Biochemist: The target is a glycolipid-binding domain-containing protein from Idiomarinaceae.

Target sequence: MNFIAEARWRSKELNSTENCQLIRQQNQWLLRGDVTIVESSKSVQWVYQIVCSNSWHTQEVRLQQSTMFPITFSRTNDGKWYKNRVYLPYLDGAHDIDLGFTPATNTLPIRRQQPKINDTMVCHAAWLRENDCSILPVEQYYTRLGDNLYEYHNPTSGFRTQLEVDKHGLVKDYGDIWFSE

Starting minibinder: MTKEEKFEKFREKLLEKNEKAFEALLNPDEEMNKEFDEYADLFLEVMKVTGFTENEILRELLGDGYDVDDEENQ

The predicted pose of the binder on its target:
């Protein structure tokens, strides 16, 4: 198991701080993160581990908020998704996990598809909503604008922003939402 | 037996496994995936045996401290 890189993020919008590590295992990539979110009278912590194949296809996702229910997602080689061992057929065809409480999962489609400058890639993701922990299929677009610069667009919500990444595909800045420390 | 009575046979083990799963994520080692998988398996068994939904189990385990409004998962 080899440590490759680390990112530290802060979000004023979410009132969060995060440490994320990119780790290389024998035939897998591993993203591990620890997120602290401060709300009015309490603090909550999300911890996650995302396991991807050598080609950056999501294989396993394990996450848990502090004292809440642990969640495991798994994706088979033929693209079937399971949440806590229950098959979710409506997620068929999604390639990437998208965790709404962290910028970390932006690395997945970027590394998996490796777009050329000015290419727009279509990404089919399984999106975990932090509000209710539901998971939904979403269609997302990333346009590579430069060596380290992308535009993100979700046409369903109309949300559009830019993100800068490092040489590993880890986010440095994501719109006005997440910033490197 | 009521759903609640069936559930009480699992309560202590669910609480133990829930804590172990979180600790395994905080300090991952070669057993982390096993601890997390064992919790998920137990949770599914409890749902099957009791007929409880996911949220009903969480409410029974966490009591008044569990608030669906915090997660908006209803």
């Amino acid at each position: 198991m080899n440590f490759i890189a680390e990112a530290r993020w802060r979000s004023k919008e979410l009132n969060s701080t995060e440490n994320c590590q990119l780790i290389r295992q024998q035939n897998q990539w591993l993203l591990r993160g620890d997120v602290t979110i401060v709300e009015s009278s309490k603090s909550v912590q999300w911890v996650y581990q995302i396991v991807c194949s050598n080609s950056w296809h999501t294989q396993e996702v394990r996450l848990q908020q502090s004292t809440m229910f642990p969640i495991t997602f798994s994706r088979t080689n033929d693209g079937k998704w399971y949440k806590n061992r229950v098959y979710l057929p409506y997620l068929d065809g999604a390639h990437d996990i998208d965790l709404g409480f962290t910028p970390a999962t932006n690395t997945l489609p970027i590394r998996r598809q490796q777009p050329k400058i000015n290419d727009t890639m279509v990404c089919h993701a399984a999106w975990l909503r932090e509000n209710d922990c539901s998971i939904l299929p979403v269609e997302q677009y990333y346009t590579r604008l430069g060596d380290n610069l992308y535009e993100y667009h979700n046409p369903t919500s109309g949300f559009r922003t830019q993100l800068e990444v490092d040489k590993h595909g880890l986010v440095k800045d994501y719109g006005d939402i997440w910033f490197s420390e | 037996m009521t759903k609640e009575e069936k559930f009480e046979k699992f309560r202590e083990k669910l609480l133990e496994k829930n804590e172990k799963a979180f600790e395994a994520l905080l300090n991952p080692d070669e057993e982390m995936n096993k601890e997390f998988d064992e919790y998920a398996d137990l949770f599914l068994e409890v749902m099957k045996v009791t007929g409880f939904t996911e949220n009903e189990i969480l409410r029974e385990l966490l009591g008044d401290g569990y608030d669906v409004d915090d997660e908006e998962n209803q």

Structural biologist: Every structure and binding outcome here is a prediction from modeled complexes, not a measurement.

Biochemist: What does N18Y/L25F do to the binder?

Structural biologist: It ranks lower than the start. In the first helix, Asn18 hydrogen-bonds to target Gln64, and Leu25 rests against target Val47, Arg62, Leu63 and Gln64. Two aromatic rings may crowd that surface, but the mutant has no reliable placement.

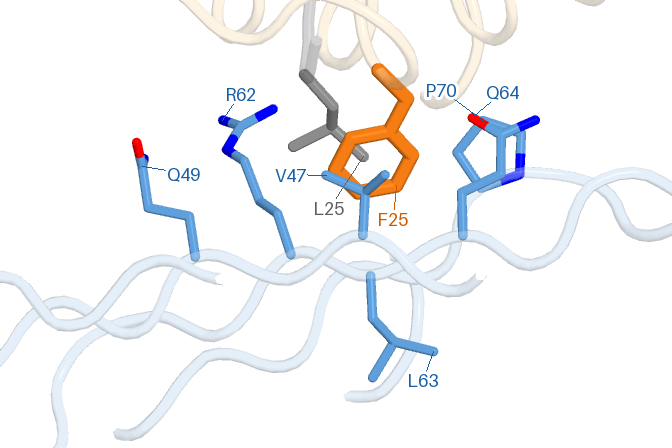
L25F near target Val47, Arg62 and Gln64, with the old side chain gray, the new one orange and target residues blue. Each close-up shows one of several predicted models, with close polar atoms joined by dashes; a bond that most other predictions lack is treated as absent in the text.

Biochemist: And L25F/D41I/L62F?

Structural biologist: By the model, it is less likely to bind. Besides enlarging residue 25, it removes the second helix's Asp41, which pairs with target Arg85, and enlarges the third helix's Leu62, which grazes target Met68. With the pose uncertain, I can't separate these effects.

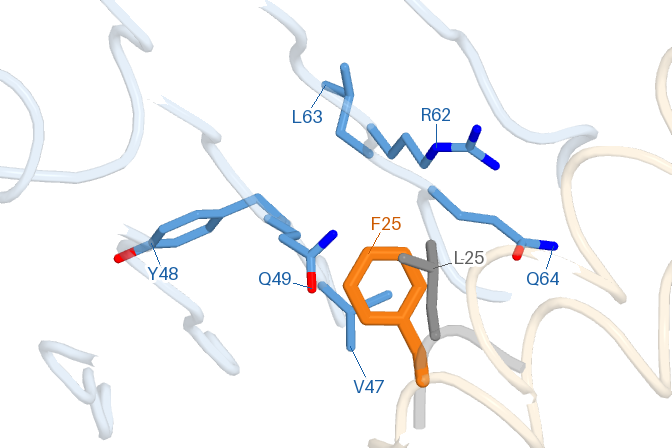
L25F beside target Val47, Gln49 and Leu63.

Biochemist: How about L25V/N33G?

Structural biologist: That is predicted to be deleterious, again without a dependable pose. Glycine gives up Asn33's packing against target Arg62, and both new residues favor helices less, which may contribute.

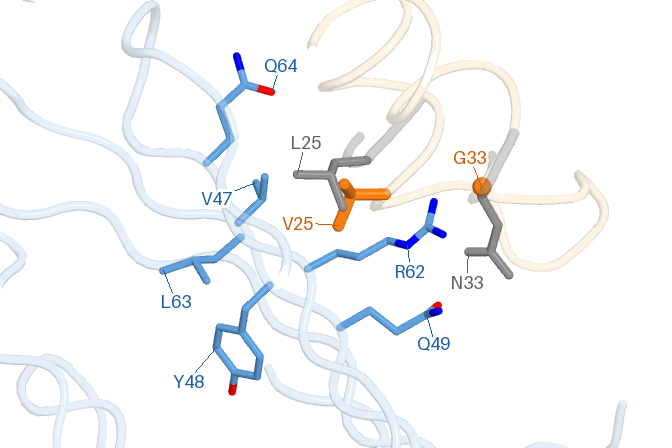
L25V/N33G near target Val47, Gln49 and Arg62.

Biochemist: What happens with F22M/L26K?

Structural biologist: It ranks higher and becomes the current lead. Flexible Met22 keeps phenylalanine's contacts with target Val47, Gln64 and Ser66 and adds Gln45 and Gln65. Leu26 hardly reaches the target, whereas Lys26 lies against Val47 and hydrogen-bonds through its backbone to Arg32. The binder also shifts, so neither replacement earns sole credit.

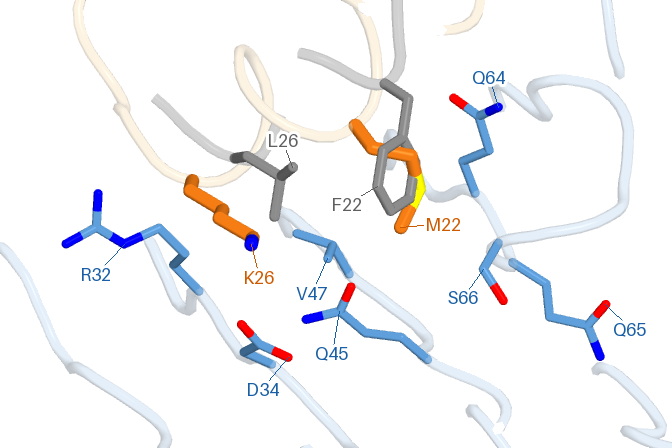
F22M/L26K with target Arg32, Gln45, Val47 and Gln64.

Biochemist: On that background, D37A/Y39F/L62S?

Structural biologist: It is predicted to bind worse. Ala37 cannot keep Asp37's salt bridge to target Arg62, and Ser62 has no lasting contact. Phe39 adds target Phe69 to tyrosine's contact with Pro70, but the pose moves and Met22 loses much of its packing.

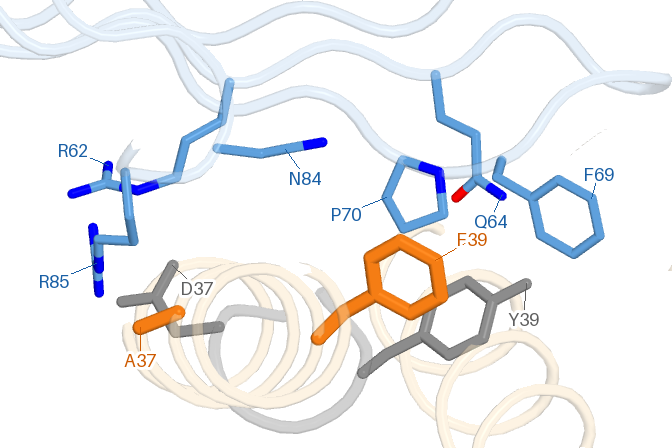
Y39F/D37A near target Arg62, Phe69 and Pro70.

Biochemist: And D37N alone?

Structural biologist: This mutant ranks lower. Asparagine is similar in size but uncharged, and the salt bridge to target Arg62 dwindles to a glancing contact. That suggests the charge matters in this lead.

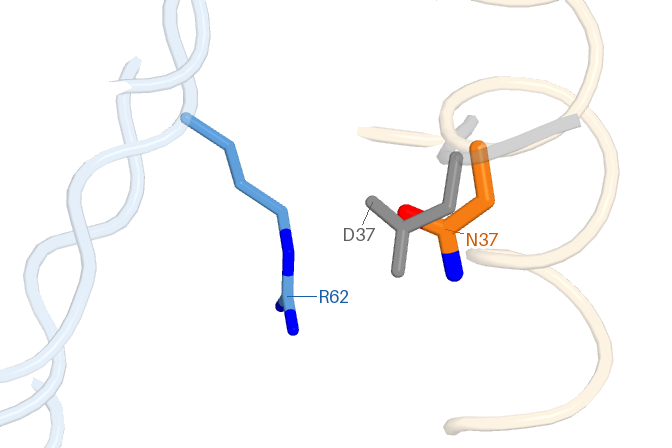
D37N beside target Arg62.

Biochemist: What about M22K/D37K/Y39F?

Structural biologist: The model makes it less likely to bind. Lys22 only skims the target, losing methionine's packing on Val47, while Lys37 trades the salt bridge for a position near positively charged target Arg85. Phe39 again reaches target Phe69 as the pose shifts. Lost packing and repulsion are both plausible causes.

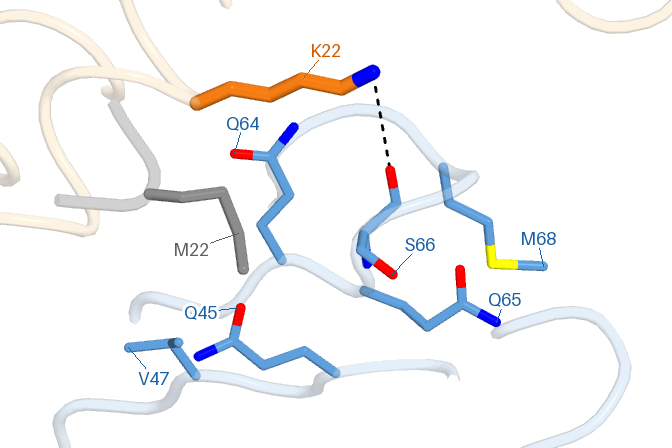
M22K near target Val47, Gln64 and Ser66.

Biochemist: How does F36Y/A40Q fare?

Structural biologist: It is predicted to bind worse. Both positions are in the second helix and keep touching target Pro70. Tyr36 trades some of phenylalanine's packing for hydrogen bonds to target Thr72 and the backbone of Leu63 and Ile71, and Gln40 bonds to Thr72 and Asn84. The contacts don't explain the decline, though burying polar groups may cost more than the bonds repay.

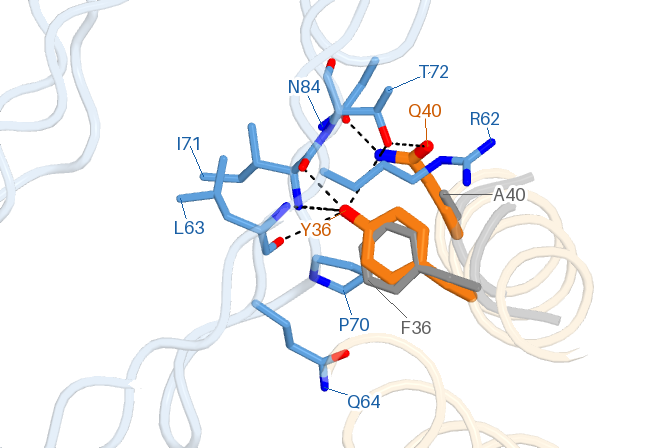
F36Y/A40Q with target Leu63, Ile71, Thr72 and Asn84.

Biochemist: And P28D?

Structural biologist: The prediction is deleterious. Pro28, in the loop between the first two helices, sits against target Met1, Leu30 and Arg32. Aspartate may sacrifice that packing or loosen the loop, but its placement is unresolved.

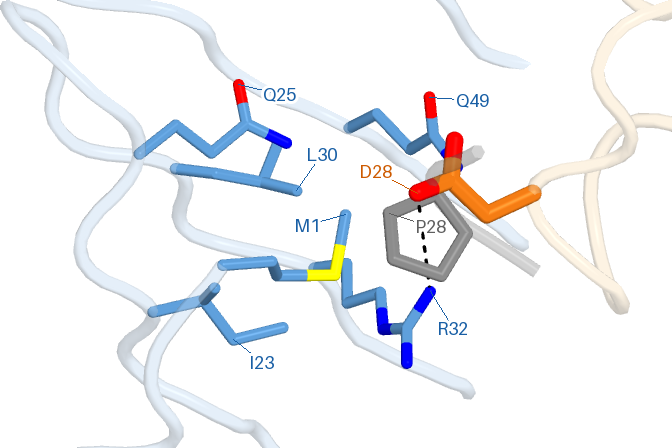
P28D near target Met1, Leu30 and Arg32.

Biochemist: What does N18S/L25A do?

Structural biologist: It is predicted to bind better and is now the current lead. Ser18 keeps the hydrogen bond to target Gln64, adds another through its backbone and touches Phe69. Ala25 retains only Val47 from leucine's broad contact with the target. Smaller side chains may let the helix settle differently: the pose shifts, and binder Met32 meets target Gln49.

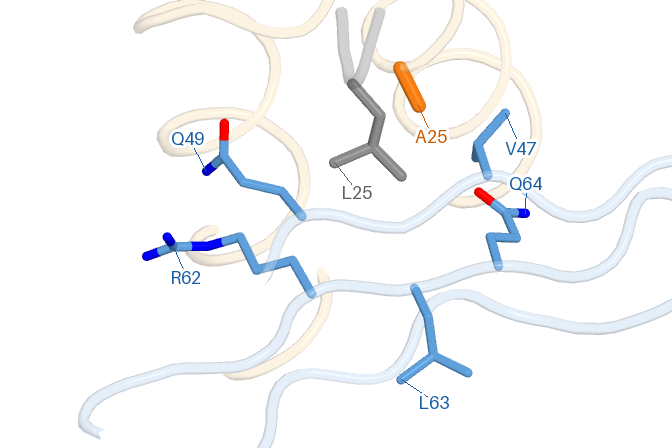
L25A near target Val47, Gln49 and Arg62.

Biochemist: How about A40Q/Q74E?

Structural biologist: It ranks far lower. Ala40 now nestles against target Asn84 and Arg85, whereas Gln40 only brushes Thr72 and Asn84. The previously free C-terminal residue, now Glu74, contacts target Phe159, Tyr174 and Ile177, outside the main site, and approaches the like-charged Glu13. Either replacement could be responsible.

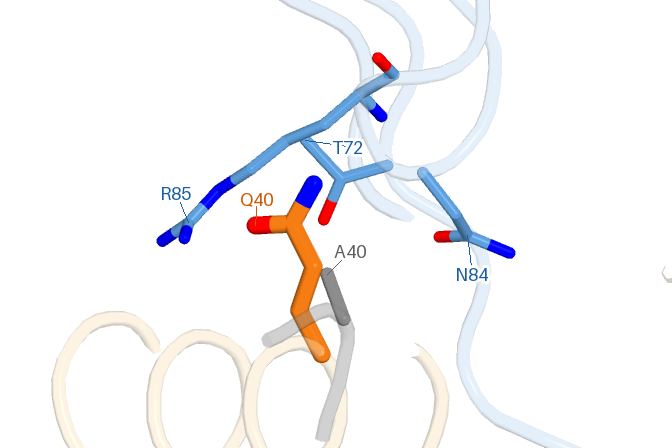
A40Q near target Thr72, Asn84 and Arg85.

Biochemist: And M22F/A40E/D67E?

Structural biologist: By the model, this one is more likely to bind, so it becomes the current lead. Glu40 forms salt bridges with target Arg62 and Arg85 and a hydrogen bond to Thr72. It is about glutamine's size, so charge may be what suits this spot. Phe22 returns, covering methionine's contacts plus target Gln65, and loop residue 67 stays off the target. No replacement is isolated here.

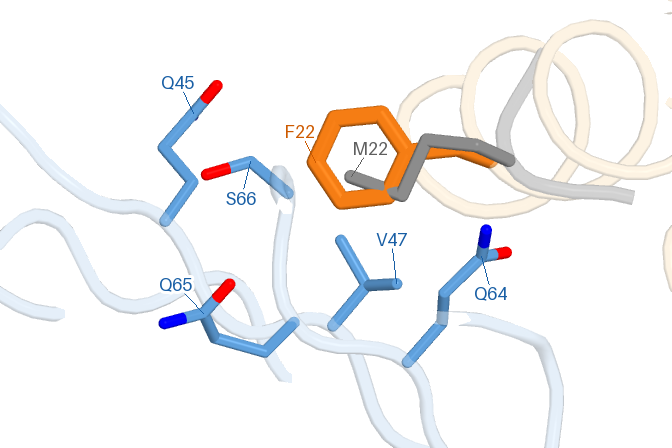
M22F with target Gln45, Val47, Gln64 and Gln65.

Biochemist: What about P28S?

Structural biologist: It is predicted to be beneficial and is carried forward. Pro28 by now scarcely meets target Arg32, while Ser28 makes a backbone hydrogen bond to it. Neighboring Asp29 gains a hydrogen bond to target Gln25 and packs against Leu30 and Arg32. Removing proline's ring probably lets the loop rearrange.

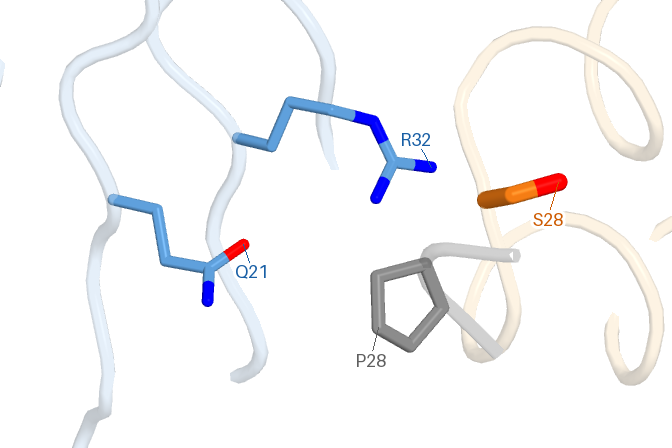
P28S near target Gln21 and Arg32.

Biochemist: What comes of A21V/K26M?

Structural biologist: It is predicted to bind much worse. Val21 turns alanine's faint contact with target Pro70 into packing, and Met26 touches Val47 as lysine does. Ser28 loses its bond to target Arg32, and Asp29 leaves Gln25 and Leu30 for a salt bridge with Arg32 and a bond to Gln49. That rearrangement may hurt, but doesn't clearly explain so large a drop.

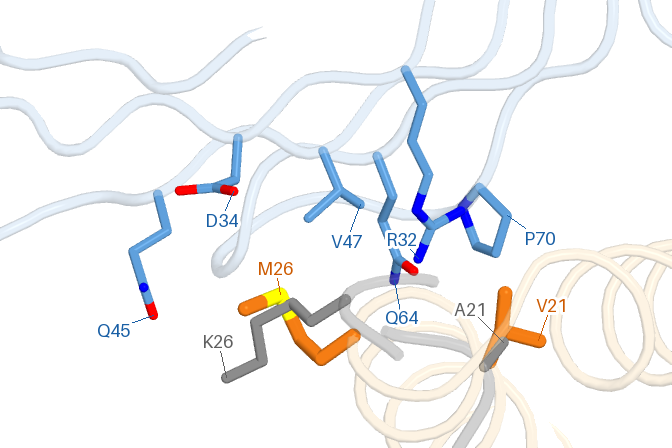
K26M/A21V near target Arg32, Val47 and Pro70.

Biochemist: And F22Y/D29H?

Structural biologist: It ranks about level, so the current lead stays. Tyr22 keeps most of the ring's packing and hydrogen-bonds to target Gln45. His29 preserves aspartate's contacts with target Gln25, Leu30 and Arg32, suggesting that negative charge is dispensable there, although Ser28 loses its bond.

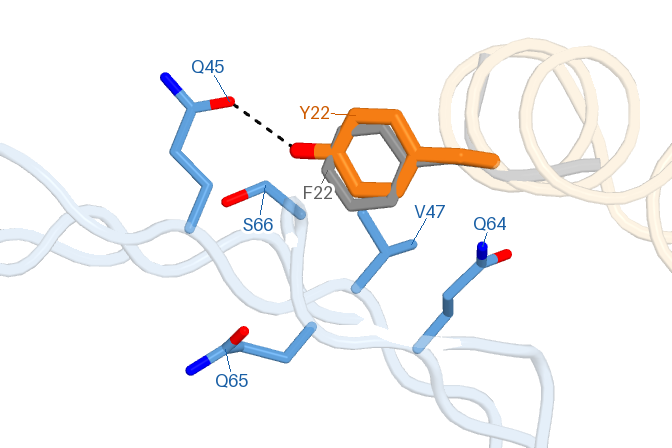
F22Y with target Gln45, Val47 and Gln64.

Biochemist: How does S28D/D37N compare?

Structural biologist: It is predicted to be neutral and isn't kept. Asp28 preserves serine's backbone bond to target Arg32, and Asn37 holds Arg62 by a hydrogen bond instead of a salt bridge. Both residues ranked lower in an earlier background. Perhaps the loop now sits differently, and Glu40 supplies the charge that Arg62 needs.

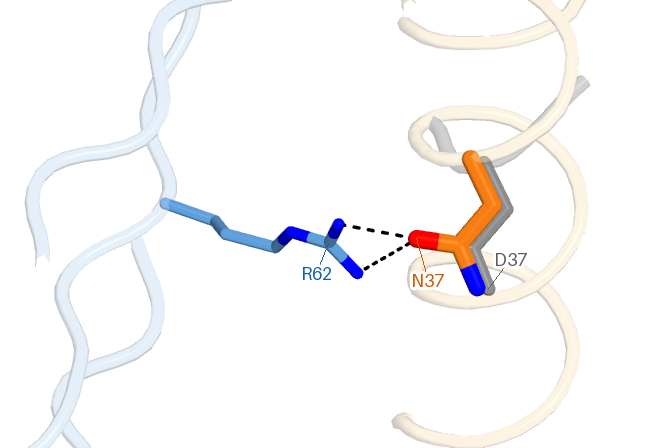
D37N next to target Arg62.

Biochemist: Which design is best overall?

Structural biologist: The P28S lead, which ranks far above the start and has a confidently modeled interface. Its net replacements are N18S/L25A/L26K/P28S/A40E/D67E.

Final sequence: MTKEEKFEKFREKLLEKSEKAFEAAKNSDEEMNKEFDEYEDLFLEVMKVTGFTENEILRELLGDGYEVDDEENQ

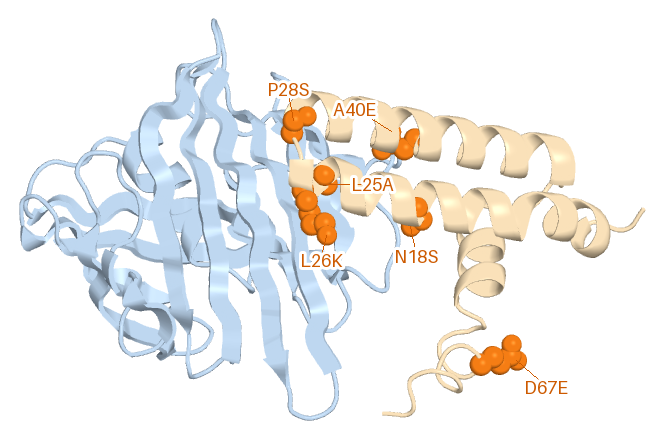
The final complex, target pale blue and binder pale orange, with side chains that differ from the start as orange spheres.

Biochemist: So what does this target want from a binder?

Structural biologist: Along the binder's first helix, the predictions favor small residues at 18 and 25, facing target Gln64 and Val47, and a large uncharged side chain at 22. They favor keeping Ala21 and Lys26, then a loop whose backbone at 28 reaches target Arg32, with polar residue 29 meeting Gln25.

In the second helix, Asn33 hydrogen-bonds to target Gln49 and Arg62, Phe36 packs on Arg62, Leu63 and Pro70, and acidic residues at 37 and 40 complement Arg62 and Arg85. Binder Tyr39 and leucines 15, 58, 61 and 62 provide a hydrophobic surface for target Phe69.

The predictions argue against phenylalanine at 25, lysine at 22 or 37, glutamine at 40, and the Val21/Met26 pair, though all were assessed only in combinations. Extra hydrogen bonds alone don't assure better predicted binding.